# Designing a minibinder for a Micrococcales HAD domain-containing protein

Target sequence: MGAPWWFLDVDGVINAFPPPVAGTAWTYRSVEVPAAGRVYAVTVAAELLAGLWAVHRSGLAEIVWCTTWGDDARDNLAPALGLPDWPVTPYPDDLVCSPLPGWTSAPWWKTEAISRWLDDEPRPYVFTDDDLVPEVADELRARHPGLPAALLRPGTTPGLTAQELAEVERFLDAHGGAEW

Starting binder: MDEEEIIKKELKEIQKEINYILWKLKHGLKEFIHNNSDEDDVIEATKDYKKAKDYLKDYFVEIYEEFKKK

A model of the two together, with the target as the first chain:
Amino acid sequence: MGAPWWFLDVDGVINAFPPPVAGTAWTYRSVEVPAAGRVYAVTVAAELLAGLWAVHRSGLAEIVWCTTWGDDARDNLAPALGLPDWPVTPYPDDLVCSPLPGWTSAPWWKTEAISRWLDDEPRPYVFTDDDLVPEVADELRARHPGLPAALLRPGTTPGLTAQELAEVERFLDAHGGAEW
Amino acid sequence: MDEEEIIKKELKEIQKEINYILWKLKHGLKEFIHNNSDEDDVIEATKDYKKAKDYLKDYFVEIYEEFKKK
């Protein structure tokens, strides 16, 4: 069994919105990212980027973009931030999903995308998303009851915090592969 | 391609457009907050963003429910 999956959102997780002005030891900077024929300002913590790299290099998790940025996260954002080449969850293109949790009776598109990924290759997993409402967490647990999950909902400001990153790392250590 | 398949394709395109509009509104709010120190103005801009989000929800739900009835 491979390392746990980490389904990673961009906006409100990596991209702080708005950036914190006080009360954090982390160093935030603005990076211009070309995407979809435009240039977007992204505010990220250097310490978060270093933490993501450490997880990647150690093999503690296999990180997967799960974001409305889609392929731009892999093709434009990651290079601009100096992040590795990570795969992207496909948008489910064979059904009409809810754009955000609870807009319709249909599943949120991220819930469906993640569930399909886990059906194909079940592993313990992390999902970090500022739209991860309790109903989404309940749905994921109900659809995948045998899979350990860390389901974290960062505040859009400041995005993923040092405490939340540490929580992710503790989960990944506890479920990080060989339990022989 | 039958009528149901055409409508389903249009709904999928609309939800992608809604996500793009929401992304633009969110970044516009970010820029406004960055350029403004007045807490009351920030609160009002955040409220306006939430209202715009609700309008997009109402629009999509109306179309989705009409599709579901067919």
């Amino acid at each position: 069994m491979g390392a746990p999956w980490w389904f990673l959102d961009v906006d409100g997780v990596i991209n702080a919105f708005p950036p914190p002005v006080a009360g954090t030891a982390w160093t935030y900077r603005s990076v211009e990212v070309p995407a979809a024929g435009r240039v977007y300002a992204v505010t990220v913590a250097a310490e978060l980027l270093a933490g993501l790299w450490a997880v990647h290099r150690s093999g503690l998790a296999e990180i997967v973009w799960c974001t409305t940025w889609g392929d731009d996260a892999r093709d434009n954002l990651a290079p601009a931030l100096g992040l590795p080449d990570w795969p992207v969850t496909p948008y489910p293109d064979d059904l009409v999903c809810s754009p955000l949790p609870g807009w319709t009776s249909a599943p949120w598109w991220k819930t469906e995308a993640i569930s399909r990924w886990l059906d194909d290759e079940p592993r313990p997993y992390v999902f970090t998303d500022d739209d991860l409402v309790p109903e989404v967490a309940d749905e994921l647990r109900a659809r995948h009851p045998g899979l350990p999950a860390a389901l974290l909902r960062p505040g859009t400001t400041p995005g993923l915090t040092a405490q939340e990153l540490a929580e992710v790392e503790r989960f990944l250590d506890a479920h990080g592969g060989a339990e022989w | 391609m039958d009528e149901e398949e055409i409508i389903k394709k249009e709904l999928k395109e609309i939800q992608k457009e809604i996500n793009y509009i929401l992304w633009k509104l969110k970044h516009g709010l970010k820029e406004f907050i960055h350029n403004n120190s007045d807490e009351d103005d920030v609160i009002e801009a955040t409220k306006d963003y939430k209202k715009a989000k609700d309008y997009l929800k109402d629009y999509f739900v109306e179309i989705y429910e009409e599709f579901k009835k067919k």

All structures and binding outcomes here are computed predictions, not measurements.

## The binder's second helix

Round 1 makes p.Leu56Gly, where the binder's leucine grazes target Trp103. Would this variant bind more weakly or more strongly than the starting design?

Prediction: More weakly, most likely, so the start remains the running best. No reliable pose emerges; glycine may destabilize the helix or its packing within the binder.

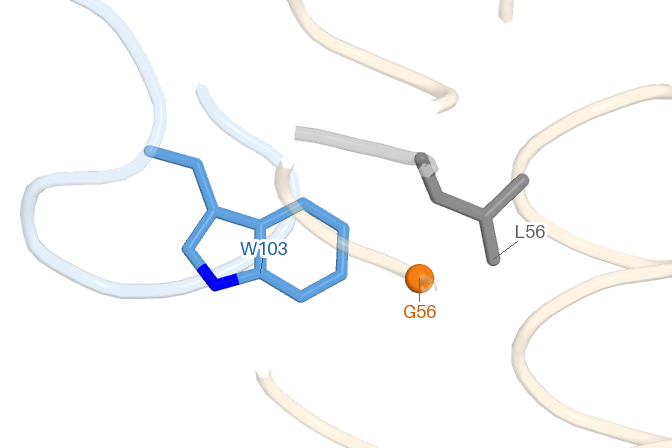
p.Leu56Gly near Trp103, with the old side chain gray, the new one orange and target residues blue. Only one of the repeated predictions is pictured each time, with dashes for its possible hydrogen bonds; some don't hold up in repeat predictions, and the text doesn't count them.

Round 2 makes p.Phe60Tyr, where phenylalanine rests on target Pro99, Trp103 and Thr104. Can it out-bind the running best?

Prediction: Yes, by far, and it becomes the running best. Tyrosine touches the same residues, so its own contacts leave the gain unexplained. A subtle repositioning may contribute, since binder Lys12 gains hydrogen bonds to the target backbone.

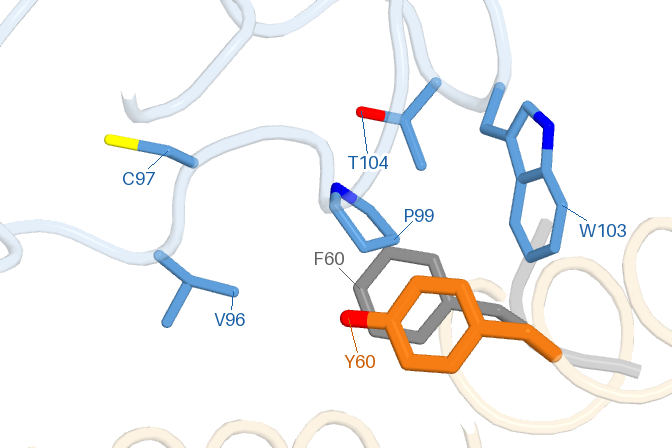
p.Phe60Tyr beside target Cys97, Pro99, Trp103 and Thr104.

## Along the first helix

Round 3 combines p.Asn19Thr and p.Glu31Asn. Asn19 touches target Thr68; Glu31 has no steady partner. Does the pair strengthen, weaken or preserve binding?

Prediction: Strengthens it, and both mutations carry forward. Thr19 nestles against target Tyr91 and Trp109, while Asn31 hydrogen-bonds to the backbone of target Val39 and Ala41. Amides suit exposed strand backbone, though either mutation could be responsible.

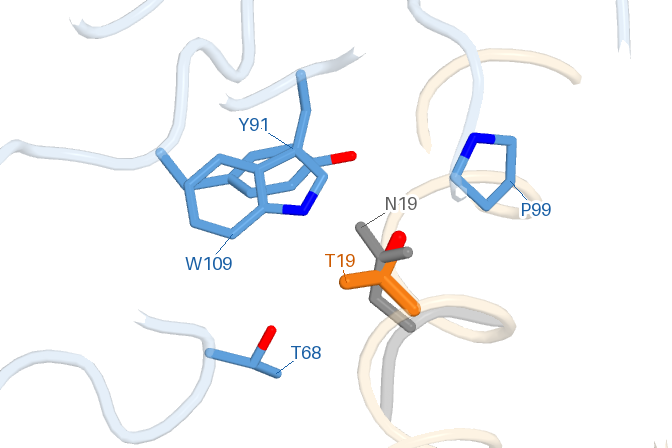
p.Asn19Thr near target Thr68, Tyr91 and Trp109, with the old binder overlaid on the new pose.

Round 4 combines p.Gln15Ser, p.His27Met and p.Gly28Asp. Gln15 hydrogen-bonds to the backbone of target Leu95 and Cys97, His27 meets target Asp11, Tyr40 and Trp69, and Gly28 lacks a partner. True or false: binding stays about equal?

Prediction: False; the variant binds better and becomes the running best. Ser15 keeps the Cys97 bond, Met27 lies against the two aromatic rings, and Asp28 forms a salt bridge with target Arg38. Binder Trp23 takes over hydrogen bonding to Asp11. Greasy packing and charge pairing may both help.

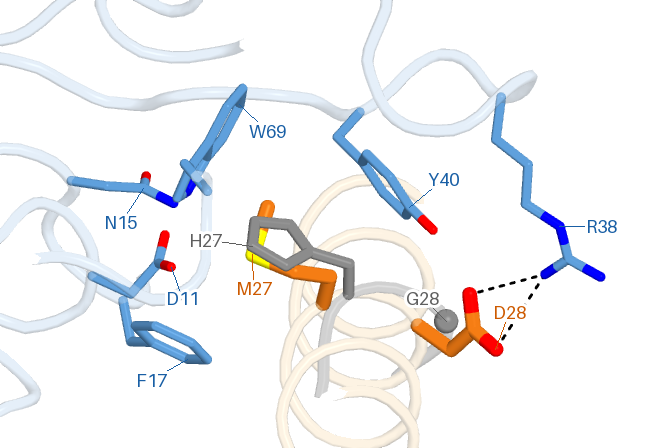
p.His27Met and p.Gly28Asp near target Asp11, Arg38, Tyr40 and Trp69.

## Both helices and the target's loops

Round 5 combines p.Tyr20Ile, p.Lys24Gln and p.Lys53Tyr. Tyr20 rests on target Ala36, Lys24 skims target Tyr40, and Lys53 skims target Leu100 and Trp103. Keep or drop?

Prediction: Either way; binding hardly shifts, so the running best stands. Tyr53 packs against both its neighbors and hydrogen-bonds to Trp103, but binder positions 20 and 23 lose Ala36, perhaps cancelling the benefit.

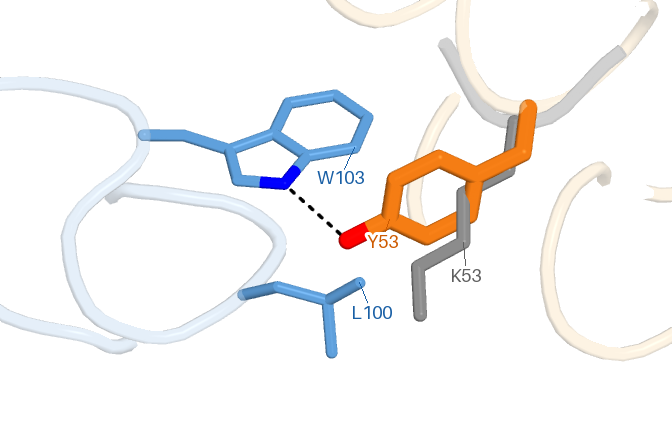
p.Lys53Tyr beside target Leu100 and Trp103.

Round 6 combines p.Lys12Arg, p.Lys16Gln and p.Tyr20Leu. Lys12 lies along target Asp94 to Val96, Lys16 touches target Tyr91 and pairs with Asp93, and Tyr20 meets target Ala36. Does the target get a stronger partner?

Prediction: No, an equivalent one, which is set aside. Arg12 and Gln16 preserve the packing, while the salt bridge and the Ala36 contact at position 20 disappear, suggesting neither is essential.

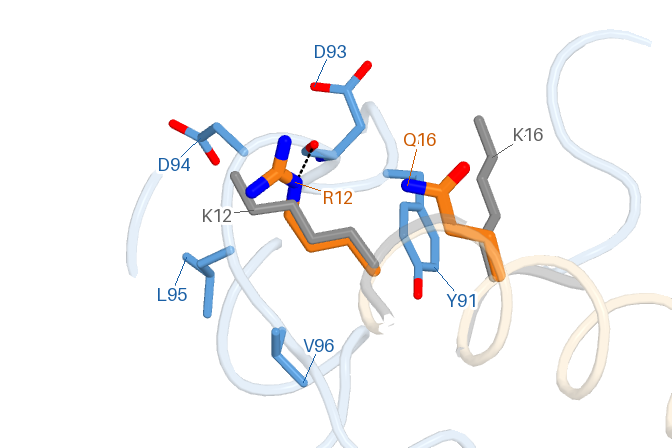
p.Lys12Arg and p.Lys16Gln along target Tyr91 and Asp93 to Val96.

Round 7 combines p.Leu11Phe, p.Lys16Leu and p.Lys26Pro. Leu11 touches target Val96, Lys16 meets target Tyr91 and Asp93, and Lys26 lies on target Phe17 while pairing with Asp130. Weaker or stronger than the running best?

Prediction: Much weaker, most likely, with no dependable pose, so it is discarded. Proline is a natural suspect because it disrupts helices and removes the charge, but its effect is not isolated.

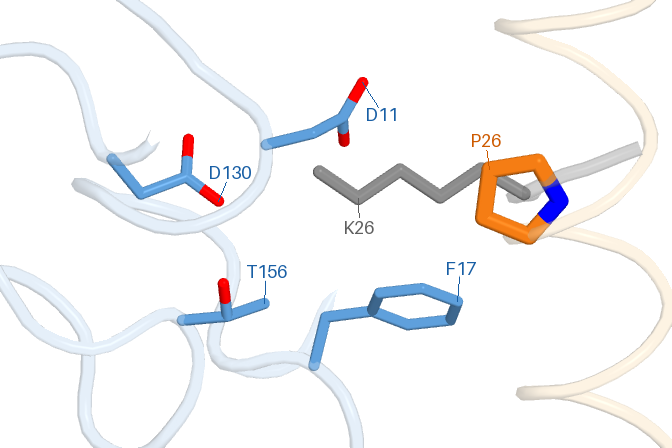
p.Lys26Pro near target Asp11, Phe17 and Asp130.

## Facing the target's strands and loops

Round 8 combines p.Leu22Trp, p.Asp28Tyr and p.Asn31Met. Leu22 contacts target Leu100 and Trp103, Asp28 pairs with target Arg38, and Asn31 bonds to the target's strand backbone. Can this variant out-bind the running best?

Prediction: No, it falls far short and is dropped. Trp22 loses Trp103, Tyr28 trades the salt bridge for a hydrogen bond, and Met31 packs without the backbone bonds. Binder Lys26 also loses target Asp130. These losses may add up.

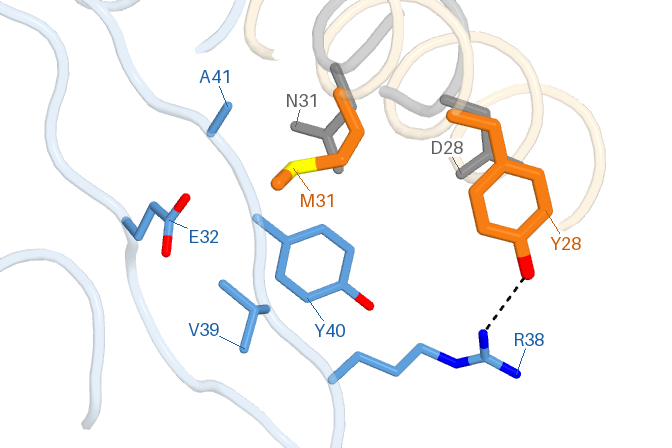
p.Asn31Met and p.Asp28Tyr beside target Arg38 to Ala41.

Round 9 combines p.Leu22Tyr, p.Lys30Arg and p.Val61Met. Leu22 contacts target Leu100 and Trp103; Lys30 touches target Phe17 and Pro18 and hydrogen-bonds to Asn15, Ala41 and Thr43; Val61 brushes target Trp103 and Thr104. Is binding strengthened, weakened or preserved?

Prediction: Weakened, so the running best stays. Arg30 retains only Phe17, and Met61 settles on Thr104. Tyr22 loses Trp103 and binder Lys26 again loses target Asp130, hinting that a ring at position 22 disturbs the fit.

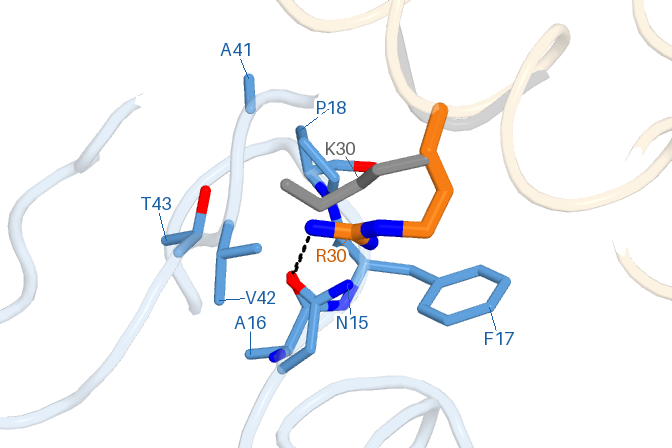
p.Lys30Arg among target Asn15, Phe17, Pro18, Ala41 and Thr43.

Round 10 combines p.Ile6Lys and p.Ile18Val. Ile6 has no steady target contact; Ile18 leans on target Pro99 and Trp103. True or false: binding stays about equal?

Prediction: True, and neither mutation is kept. Lys6 also lacks a partner, and the shorter Val18 reaches only Pro99. Binder Lys53 moves against Trp103, possibly compensating.

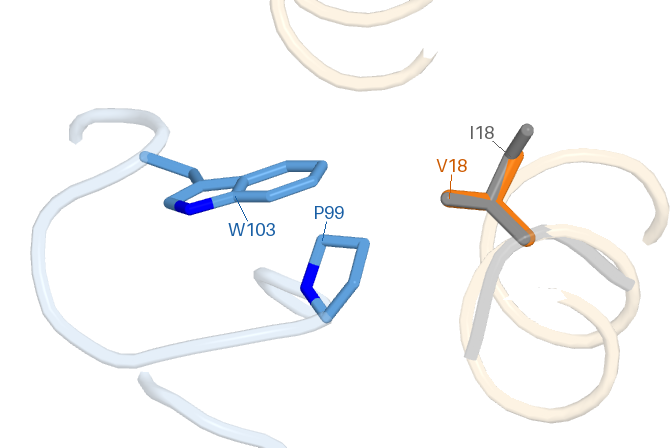
p.Ile18Val beside target Pro99 and Trp103.

Round 11 combines p.Lys16Gln, p.Leu22Ile and p.Lys30Val. Lys16 pairs with target Asp93, Leu22 contacts target Leu100 and Trp103, and Lys30 makes three hydrogen bonds to the target. Keep or drop?

Prediction: Either way; binding holds level and the running best stands. Ile22 keeps both partners, Gln16 gives up the salt bridge, and Val30 merely touches target Phe17. Lys30's bonds therefore look dispensable, and their loss alone is unlikely to explain round 9.

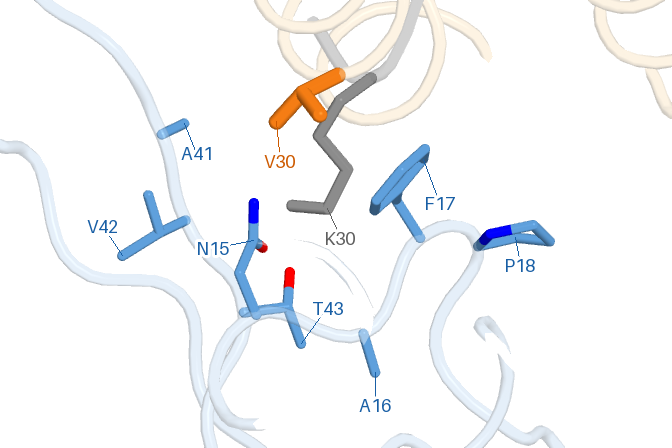
p.Lys30Val among target Asn15, Phe17, Pro18, Ala41 and Thr43.

## Around the target's tryptophans

Round 12 makes p.Leu56Phe, where leucine only brushes target Trp103. Does the target get a stronger partner?

Prediction: No, an equivalent one, so leucine stays. Phenylalanine makes the same faint contact. Set against glycine's result, this suggests the position needs hydrophobic bulk mainly to support the binder's fold.

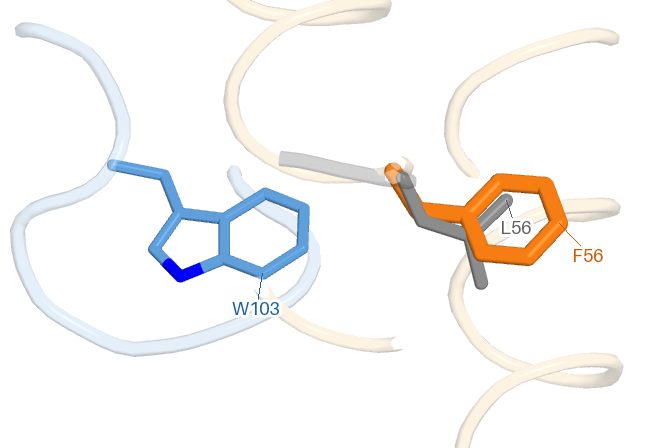
p.Leu56Phe near target Trp103.

Round 13 combines p.Lys8Val, p.Thr19Phe and p.Lys57Tyr. Lys8 grazes target Val96, Thr19 sits against target Trp109, and Lys57 lies on target Trp103. Weaker or stronger?

Prediction: Far weaker, most likely, and the variant is dropped. No trustworthy pose forms. Phenylalanine may overcrowd the space by Trp109, though the other mutations could share the blame.

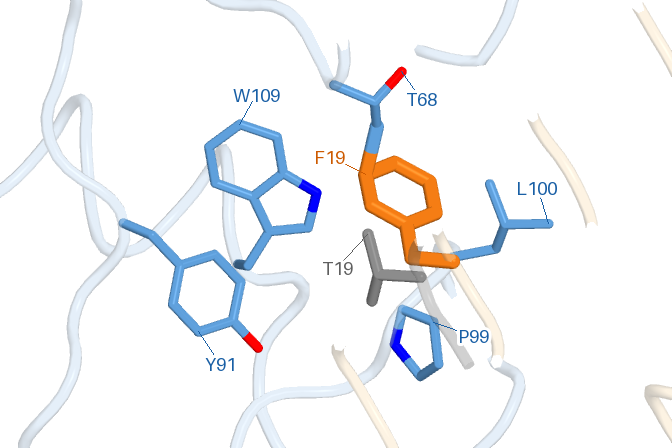
p.Thr19Phe near target Thr68, Tyr91, Pro99 and Trp109.

Round 14 combines p.Leu22Phe, p.Lys53His and p.Tyr60Asn. Leu22 contacts target Leu100 and Trp103, which Lys53 skims. Tyr60 by now hydrogen-bonds to the target's Cys97 backbone and covers Pro99 and Thr104. Can the variant out-bind the running best?

Prediction: No, it falls far short and is discarded. His53 and Asn60 touch Trp103, but Phe22 loses it, like the earlier aromatics there. Asn60 also lacks tyrosine's ring and Cys97 bond, another plausible cost.

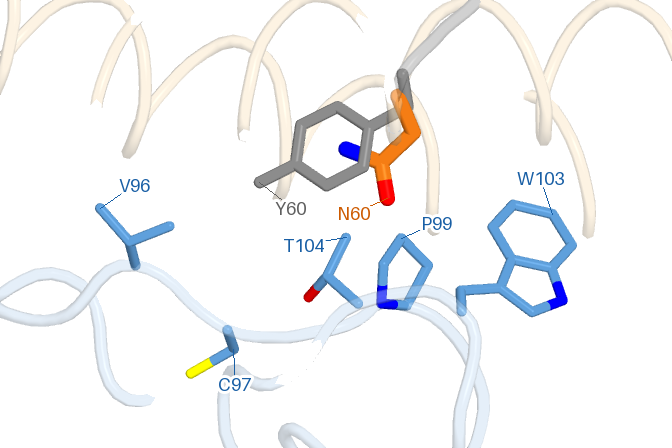
p.Tyr60Asn beside target Cys97, Pro99, Trp103 and Thr104.

## Across the length of the interface

Round 15 combines p.Lys24Glu, p.Lys30Gly and p.Asp40Lys. Lys24 skims target Tyr40, Lys30 bonds to target Asn15, Ala41 and Thr43, and binder Asp40 has no steady partner. Is binding strengthened, weakened or preserved?

Prediction: Preserved, leaving the running best unchanged. The charge reversals alter no contacts at their positions, and Gly30 only grazes target Phe17. Binder His34 gains a hydrogen bond to target Ser30, while Lys30 again appears replaceable.

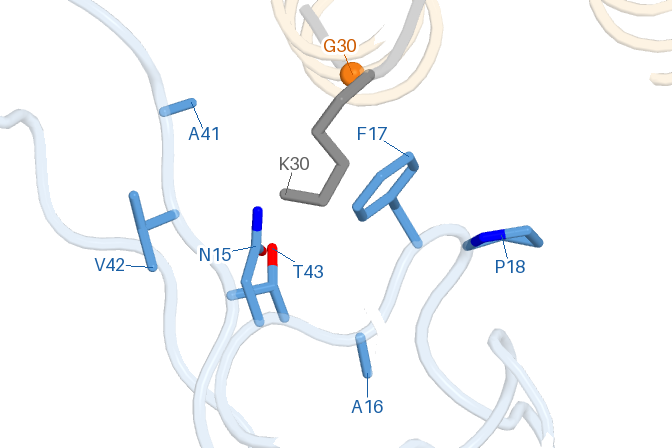
p.Lys30Gly among target Asn15, Phe17, Pro18, Ala41 and Thr43.

Round 16 combines p.Lys12Ile, p.Thr19Val and p.Lys57Arg. Lys12 lines target Asp94 to Val96 and bonds to the backbone there, Thr19 touches target Trp109, and Lys57 touches target Trp103. True or false: binding stays about equal?

Prediction: True, so nothing carries forward. Ile12 keeps the packing without the bond, and Arg57 keeps Trp103. Val19 adds target Thr68, Tyr91 and Pro99, probably fitting because it matches threonine's size.

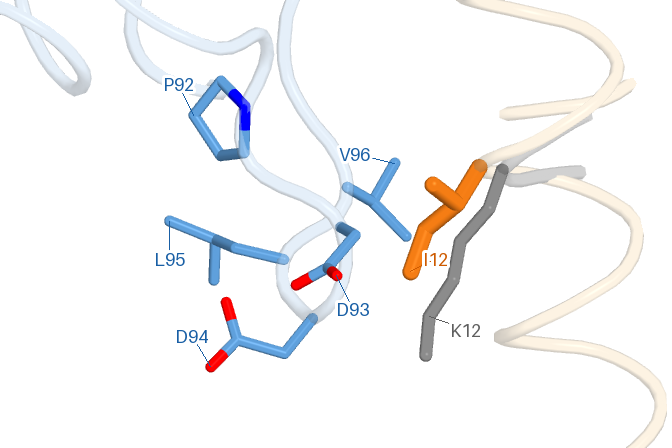
p.Lys12Ile along target Pro92 to Val96.

Round 17 combines p.Thr19Ile, p.Lys26Tyr and p.Lys57Phe. Thr19 meets target Trp109, Lys26 meets target Phe17 and Asp130, and Lys57 meets target Trp103. Keep or drop?

Prediction: Drop it; binding suffers badly. Ile19 touches the same residues as valine did, and Phe57 retains Trp103, but Tyr26 rests on target Asp11 and Phe17 without the salt bridge. That loss is a plausible cause, as are crowding at 19 and the charge removed at 57.

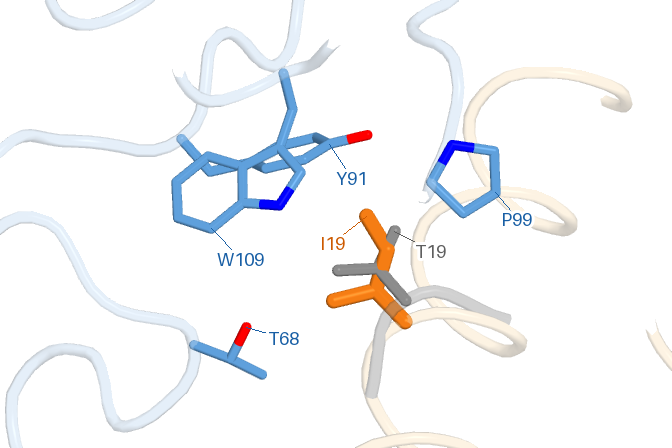
p.Thr19Ile among target Thr68, Tyr91, Pro99 and Trp109.

Round 18 combines p.Leu11Val and p.Val42Ile. Leu11 rests on target Val96; binder Val42 has no steady target contact. Does the target get a stronger partner?

Prediction: No, an equivalent one, and the running best stands. Val11 still reaches Val96, joined by binder Phe67, while Ile42 stays uninvolved. A smaller hydrophobic side chain apparently suffices at 11.

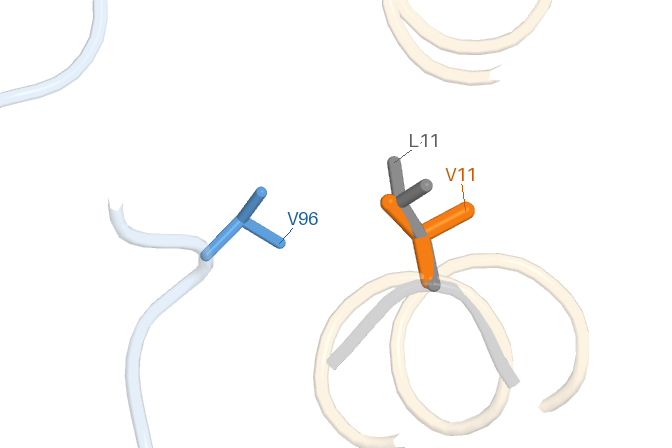
p.Leu11Val beside target Val96.

## What the target wants from a binder

The best design comes from round 4 and carries p.Gln15Ser, p.Asn19Thr, p.His27Met, p.Gly28Asp, p.Glu31Asn and p.Phe60Tyr. Its modelled interface is confident, and it is predicted to bind far better than the start.

Final binder: MDEEEIIKKELKEISKEITYILWKLKMDLKNFIHNNSDEDDVIEATKDYKKAKDYLKDYYVEIYEEFKKK

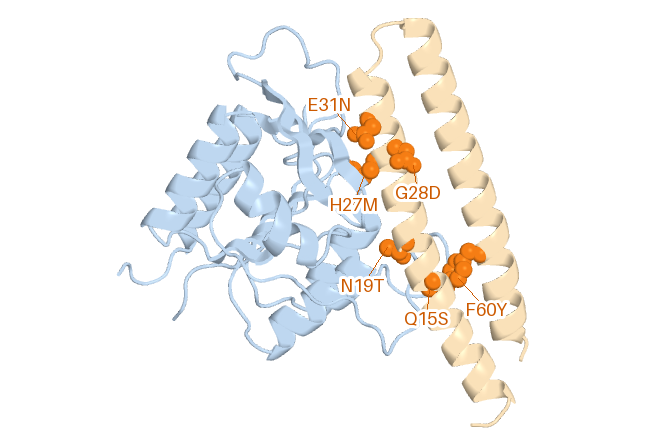
The final complex, with the target pale blue, the binder pale orange and changed side chains as orange spheres.

The predictions favor tyrosine at binder position 60, over target Pro99 and Thr104, the only gain traced to a single mutation. Evidence from combined mutations favors a small threonine or valine at 19 by target Trp109, leucine or isoleucine at 22 against Leu100 and Trp103, and lysine at 26 opposite Asp130. It also supports methionine at 27 on target Tyr40 and Trp69, aspartate at 28 facing Arg38, and backbone hydrogen bonds from binder Ser15 and Asn31. Binder Trp23 and Tyr64 make broad contacts but go untested, while positions 12, 20, 24 and 30 look tolerant.

The predictions disfavor glycine at binder position 56. With less certainty, since these changes came in groups, they warn against aromatics at 22 or 57, side chains larger than valine at 19, proline or tyrosine at 26, and asparagine at 60.